Side-chain replacements in a minibinder against Q56419

The site on the target, the protein with UniProt accession Q56419, posed a mixed chemical problem. Two helical stretches and an adjoining loop presented nonpolar side chains among exposed backbone groups and charged, mostly acidic residues. A binder had to cover the nonpolar surface while compensating any polar groups that it shielded from water.

Target sequence: MEGRTLEEVQEEVFKRHGVLVPKKELEDLAKALEEAGLLLTEKVEARLKEEEEKLKRERPMRLAGLSYPEGEREARAFLEAFRASYPGEGEEARVLLMPHLEPSRVPEVYGAALAALEKTPPPERIYLVGVAHRPLKEKAAALPVPFQTPFGPALPDLPALQALDALLPFELFNTPLAFREEHSLELPLFFLKGRFPEARVLPLLVARRSPELGEALKVVLRDFPGLLVLAVDLSHVGPRFGDTPLTRTLAEEARRRDLGFLERLAEGEPEAALAFLGANPTRIDGVEVVASLLPLLRERKGKVLAHRLDLEAPTLSAVGAGTLVL

Starting binder, 104 residues: SPIEEAKRLIEEAIRLAQEGREEEALEKLKEAIKILIENGASPEEVAEIAFRAAMELVRRGAPPELILRLVKEVARAAEEAGASPETVQKIAIEAYDRFREEVG

Modelled complex:
Amino acid sequence: MEGRTLEEVQEEVFKRHGVLVPKKELEDLAKALEEAGLLLTEKVEARLKEEEEKLKRERPMRLAGLSYPEGEREARAFLEAFRASYPGEGEEARVLLMPHLEPSRVPEVYGAALAALEKTPPPERIYLVGVAHRPLKEKAAALPVPFQTPFGPALPDLPALQALDALLPFELFNTPLAFREEHSLELPLFFLKGRFPEARVLPLLVARRSPELGEALKVVLRDFPGLLVLAVDLSHVGPRFGDTPLTRTLAEEARRRDLGFLERLAEGEPEAALAFLGANPTRIDGVEVVASLLPLLRERKGKVLAHRLDLEAPTLSAVGAGTLVL
Amino acid sequence: SPIEEAKRLIEEAIRLAQEGREEEALEKLKEAIKILIENGASPEEVAEIAFRAAMELVRRGAPPELILRLVKEVARAAEEAGASPETVQKIAIEAYDRFREEVG
């Protein structure tokens, strides 16, 4: 009944159902609905506040037993199986682009990331930059708490996070609830923590393009060196994403688009990579991450280690995933 | 003049910091910075003020967390005075860089 007078509602009911409901009965109903809505709002607010307070202390596993094993021994075997699914050798990474797609769907792409990590000296810290799937109060956010994993807690690098927050024109620690179910951090973190158990982590989310984040990270990485990880997926095509059913031709186009993007990044030309996508509107997950981090990607040359367009035949849809080292 | 008032506030902030009255010093500094921004001070000029205040806190043995807080609060004062997000960030980075150069 929002935006309508009771007389307008009464007329609508009469027109549709042939029943004239007295104004008093509509007023009583509207009051009852308002009271019920208020009580529900209070319960939701109380629950969200409780969840937020929990997230100020730690971020628990949400995908253990679903996307990766809960027990440490089984989790280590899982890592080794993923490494084995990629027969190639990695390359040392200062920047690693890796997916956050369900690991079992693109095992060799995660395996390529593990191969890169094998060639990478253990970092003191990992800058893990994911894609916010829930709204943030600002363009970007961090959660400065331990993230639980089967390998133990991934501890936050508080000095680096505090420096990063100090260099941003907005509060970095702004939306704890956005981290509660954020798989773009949890899934890559499983692999990163399994390989680098002593590294501290900066868990970061990007919701919208933030040039300020890139400029601040350039300064923080200078003073707090570490591994930069872009945890992003590539093309999203087909009906699951509001698109036409995937055909062989459309799949090949998505594959070429993904590889063209990754190869331009590998040439140290992130602006060219974004321009390549902008000429053909795209559903590449994480474009905002790349667009935010331009100062960290320019002139860094590297190599595409793996790519898969993961086909889902029942839904006629696909998601691209890749592994890039810079 | 507004510039002379800002200078007096900065001198008062330094004196308060030397006396260990850090919260009061910060408030005076924020007031001075708002005046400077409103009268066209450059990011480099505001960063110099933040650097001087930071060095006074270092001289008194302040931990790095307080220095980072000072950098953030100075930048926030510029925002409150109407500075763009880009200007706010330039102030913060310049002050931080000058501090890092001095202490390594």

All structures were computed, and the effect of each replacement was judged from the predicted interface, with nothing measured.

The binder met the site with helices 4 and 5. From helix 4, K72 paired with target D165 and hydrogen-bonded to the backbone of D165, L168 and F170, while R76 paired with target E171. From helix 5, A92, I93 and Y96 gathered around target L167. Each variant was made from the best design so far, called the template.

Variant 1. Q89K replaced a helix 5 glutamine that hydrogen-bonded to the backbone of target L167 and E212. Computed binding went down sharply, and the starting design remained the template. The binder could no longer be placed with confidence. A likely reason was that lysine, which only donates hydrogen bonds, could not stand in for a neutral amide that both donates and accepts them.

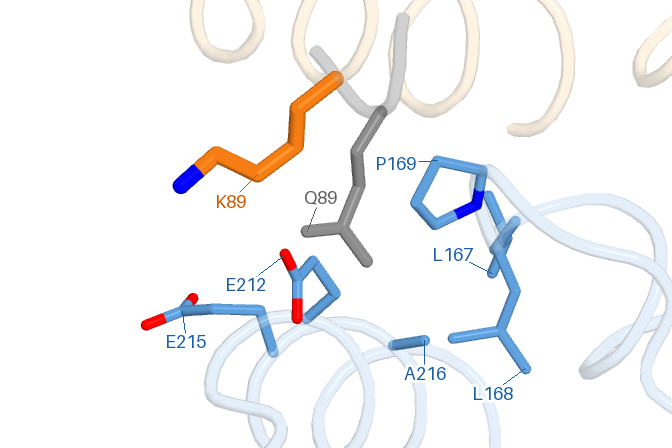
Binder replacement Q89K, with the old side chain in gray, the new one in orange and target residues, including L167, P169 and E212, in blue. Each close-up shows one of several predicted models, with close polar atoms joined by dashes; only those that persist from model to model count as bonds in the text.

Variant 2. F99W enlarged a helix 5 aromatic residue that had no persistent contact with the target. The modelled interface improved greatly, and this variant became the template. The tryptophan made no lasting contact either, so the contacts did not explain the gain; altered packing within the binder was one possibility.

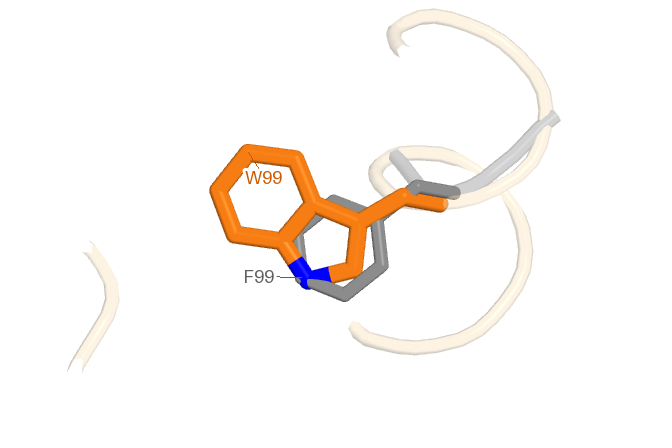
Binder replacement F99W, with no target residue near enough to be drawn.

Variant 3. W99I/V103R changed two helix 5 residues, neither of which steadily touched the target. A large drop in computed binding followed, and the template was kept. Neither new side chain engaged the target, but binder Y96 stopped resting against target D223. The helix end may have shifted, though the two replacements could not be assessed separately.

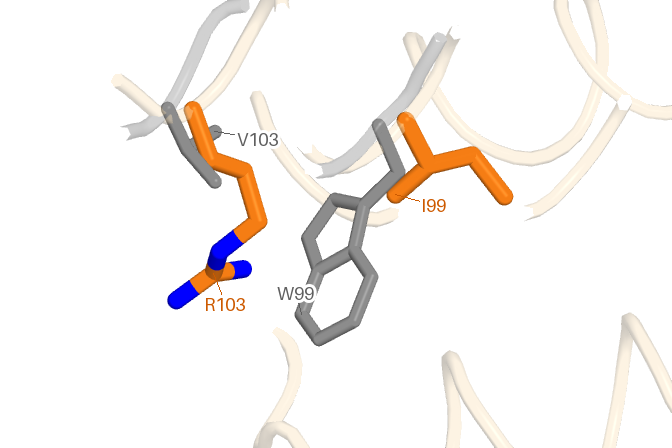
Binder replacements W99I/V103R, with no target residue within drawing range.

Variant 4. V71A/W99I shortened a helix 4 valine that grazed target A166 and again exchanged the noncontacting tryptophan. The modelled interface deteriorated markedly, and both replacements were dropped. A71 and I99 had no steady target partner, while binder L68 lost its packing with target A163 and A166, and binder K72 with A166. The valine may have supported this part of helix 4, but its role was not isolated.

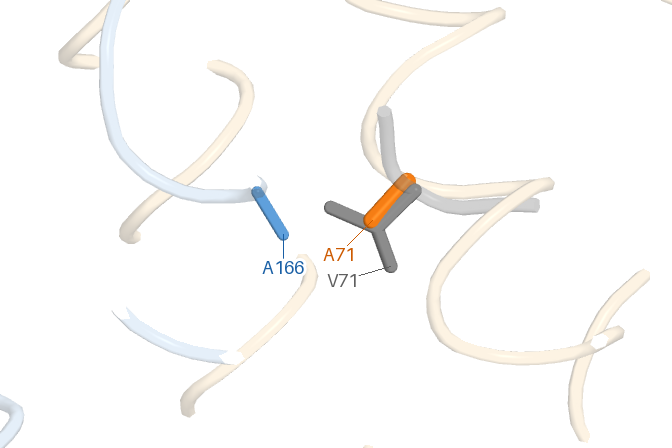
Binder replacement V71A beside target A166.

Variant 5. L68Y/Q89R/W99I altered the helix 4 leucine lying against target Q162, A163 and A166, the glutamine bonded to the target backbone, and the tryptophan. Computed binding fell steeply, leaving the template unchanged. No reliable arrangement of the complex emerged. Losing the glutamine could have been enough, as variant 1 suggested, although tyrosine might also have crowded the target helix.

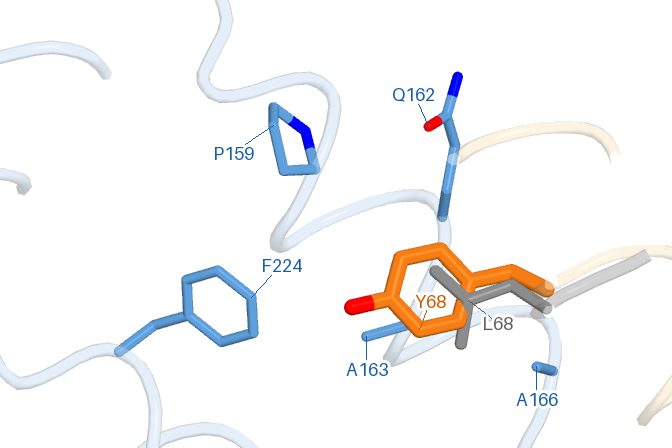
Binder replacement L68Y among target P159, Q162, A163, A166 and F224.

Variant 6. W99I/R100K combined the same tryptophan replacement with a change to the neighboring arginine, which lay against target D223 and formed a salt bridge with it. The modelled interface improved slightly, and both replacements entered the template. K100 still touched D223 but without the salt bridge, and I99 had no steady target contact. The contacts offered no reason for the gain. Tryptophan was evidently dispensable here, which cautioned against blaming W99I alone for the earlier losses.

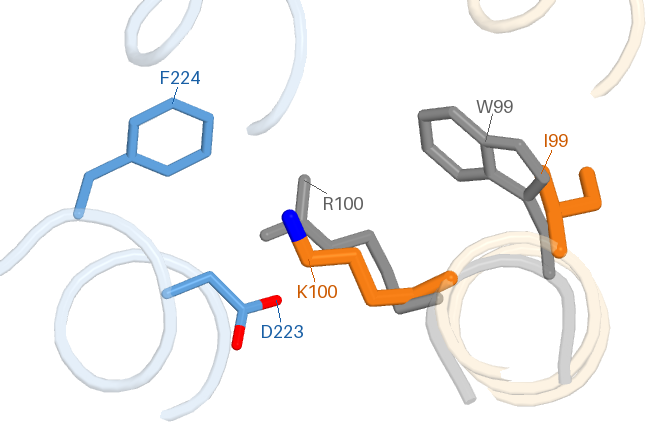
Binder replacements W99I/R100K with target D223 and F224.

Variant 7. D97E/K100R lengthened the helix 5 aspartate paired with target R222 and returned arginine in place of the lysine touching target D223. Computed binding stayed about level, so the template stood. E97 kept the salt bridge, and R100 regained one with D223 but also pressed against the like-charged R222. Binder E65 and R76 gained packing with target Q162 and E171, respectively, whereas binder I93 lost target V219. These gains and costs may have cancelled.

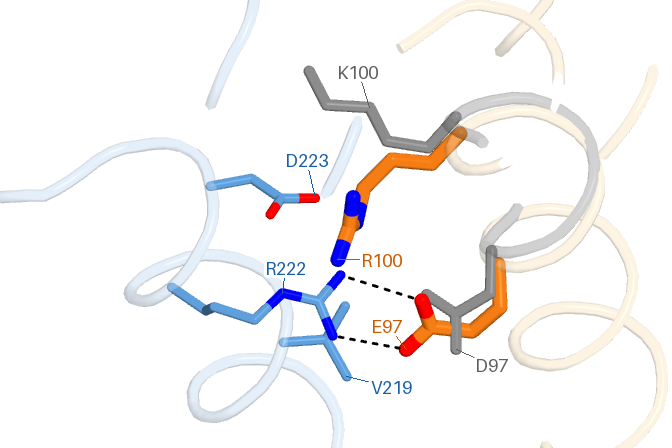
Binder replacements D97E/K100R with target V219, R222 and D223.

Variant 8. V88I/K100R enlarged a helix 5 valine resting on target P169 and replaced the lysine beside target D223. The modelled interface probably deteriorated, and the variant was set aside. I88 still met P169 and R100 formed a salt bridge with D223, but binder L68 lost contact with target A166. The added bulk against the rigid proline may have tilted the binder, though V88I was not tried alone.

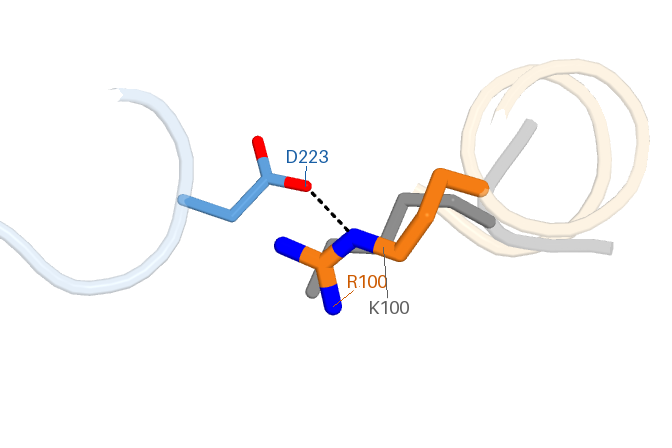
Binder replacement K100R next to target D223.

Variant 9. P85R/D97E/K100R replaced a proline early in helix 5 that touched target P169, along with the residues facing target R222 and D223. There was little change in computed binding, and nothing was carried forward. R85 stayed against P169 and reached target E138 in a salt bridge, while E97 and R100 paired with R222 and D223. Binder E65 gained a backbone hydrogen bond with target Q162, but binder I93 again lost target V219. Exposed ion pairs compete with water, which may explain why adding them brought no net benefit.

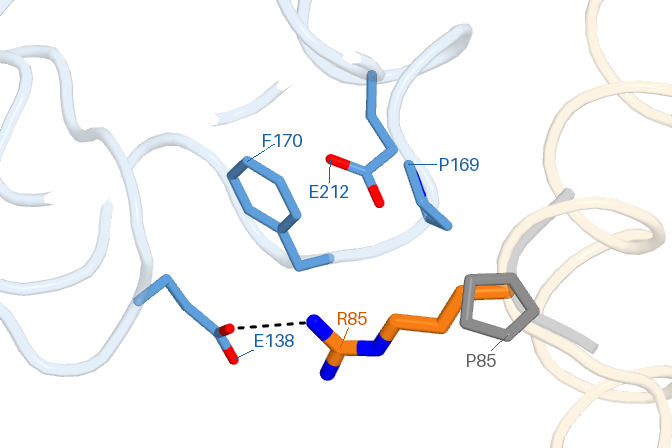
Binder replacement P85R with target E138, P169, F170 and E212.

Variant 10. L68Y/Q89W/K100R put aromatic rings in place of the leucine against target Q162, A163 and A166 and the glutamine bonded to target L167 and E212, and also changed the lysine at target D223. The modelled interface deteriorated severely, and the template was retained. The binder's position was too uncertain for contacts to be assigned. Tryptophan probably could not reproduce the amide's bonding in the available space, but the tyrosine's share remained unknown.

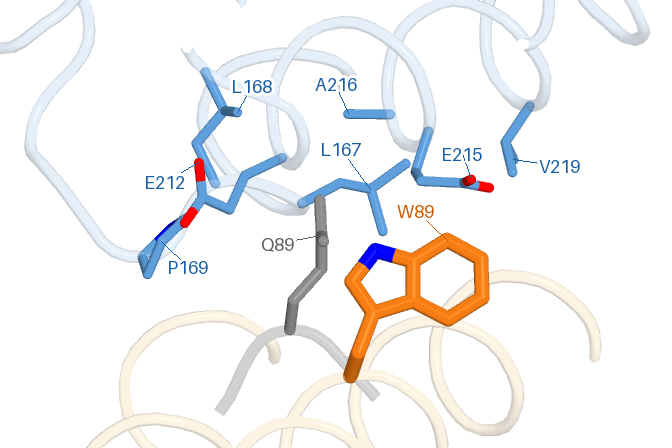
Binder replacement Q89W with target residues including L167, P169, E212 and V219.

Variant 11. A75G removed a methyl group from helix 4, at a position without sustained target contact. Computed binding went up, making this variant the template. G75 made no steady contact itself, but binder E65 gained a backbone hydrogen bond with target Q162, and binder L68 lost its packing with target A166. The smaller residue may have let helix 4 settle differently. Both contact changes had appeared separately in variants that did not improve, so neither was a sufficient explanation.

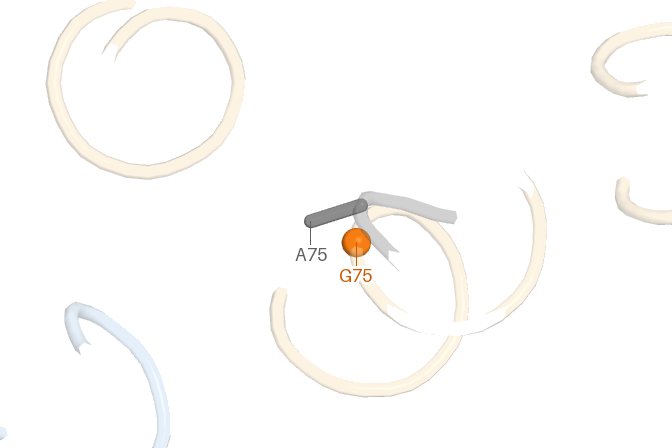
Binder replacement A75G, with no target residue close enough to appear.

Variant 12. G75A/Q89F/K100R reverted the noncontacting glycine and the lysine beside target D223, and put phenylalanine in place of the glutamine, which bonded to the target backbone and lay against P169 and E212. Computed binding dropped far below that of the template, which was kept. The prediction gave no dependable placement. Undoing A75G probably contributed, and a phenyl ring could not supply the amide's hydrogen bonds.

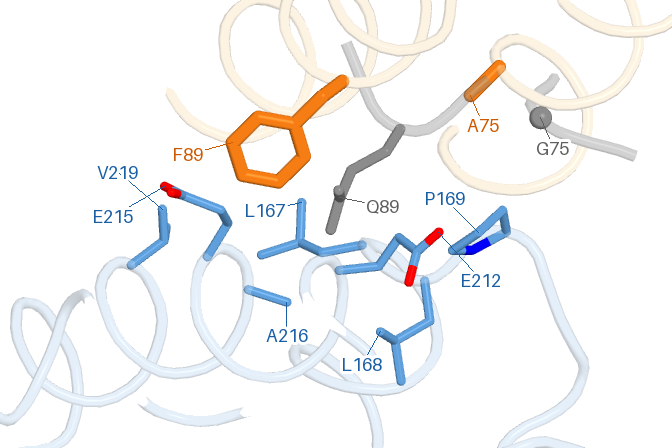
Binder replacements G75A/Q89F with target residues including L167, P169, E212 and A216.

Variant 13. G75A/Q89L/K100R made the same reversions and exchanged the backbone-bonded glutamine for leucine, a nonpolar residue of similar size. The modelled interface deteriorated greatly, and the variant was discarded. L89 leaned on target E215, without the hydrogen bonds to L167 and E212. Binder P85 lost target P169, I93 lost target L167, and E65 lost its hydrogen bond with target Q162. New packing of binder L68, K72 and Y96 against target A166, E171 and A163, respectively, did not compensate. Despite the confounding reversions, this suggested that position 89 needed the amide's chemistry as well as its size.

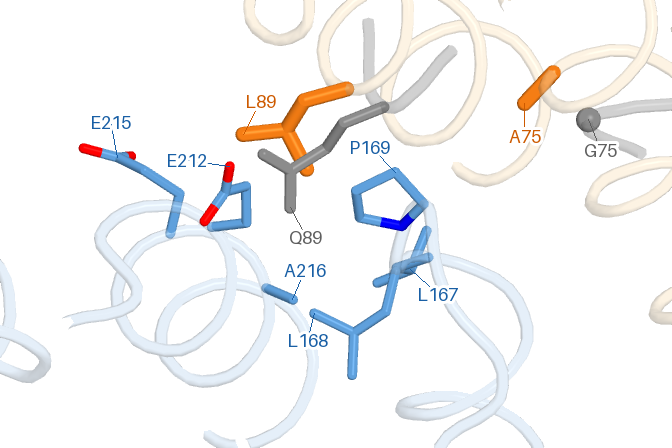
Binder replacements G75A/Q89L with target residues including L167, P169, E212 and E215.

Variant 14. D97E, now alone, extended the aspartate paired with target R222. The modelled interface was essentially no better or worse, and the template stayed. E97 preserved the salt bridge, while binder I93 and K100 lost their packing with target V219 and D223, respectively. The V219 contact had disappeared in every variant containing E97, apparently at little net cost.

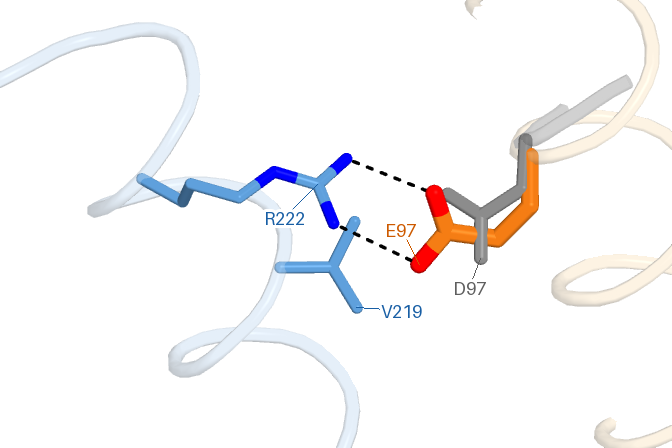
Binder replacement D97E with target V219 and R222.

The best design was variant 11, which carried A75G/F99I/R100K relative to the start. Its interface was predicted with confidence, and its computed binding was far above that of the starting design.

Final sequence: SPIEEAKRLIEEAIRLAQEGREEEALEKLKEAIKILIENGASPEEVAEIAFRAAMELVRRGAPPELILRLVKEVGRAAEEAGASPETVQKIAIEAYDRIKEEVG

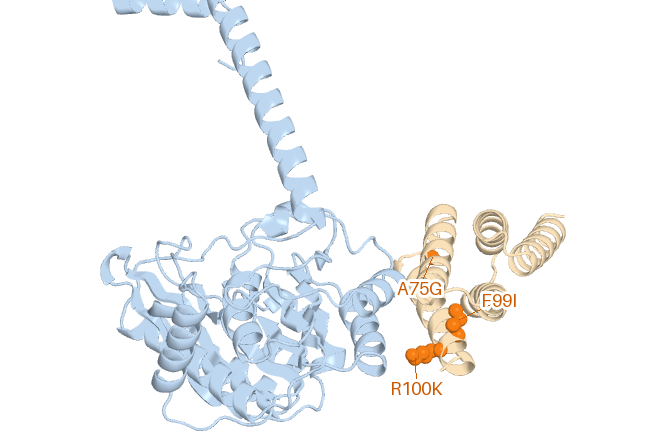
The final complex, with the target in pale blue, the binder in pale orange and the replacements A75G/F99I/R100K as orange spheres.

Overall, the predictions favored nonpolar packing flanked by hydrogen bonds to the target backbone. Glutamine at binder position 89 was the clearest preference, since every variant with a basic, aromatic or aliphatic residue there fared far worse, although only lysine was tried alone. K72 provided the other main backbone anchor, and A92, I93 and Y96 covered target L167 and V219. These residues and R76 were never varied, so their roles rested on contacts alone. The best design also kept modest aliphatic side chains at L68, V71 and V88; enlarging 68 or 88, or trimming 71, appeared unfavorable in the combinations tried, least certainly at 88.

At the edge, the predictions accepted either acid at binder position 97 opposite target R222, and apparently either lysine or arginine at 100 opposite target D223, while extra salt bridges brought no evident gain. Away from direct contact, they favored glycine at 75 and, at 99, either tryptophan or isoleucine accompanied by K100. Above all, they argued against trading the amide at 89 for charge or nonpolar bulk.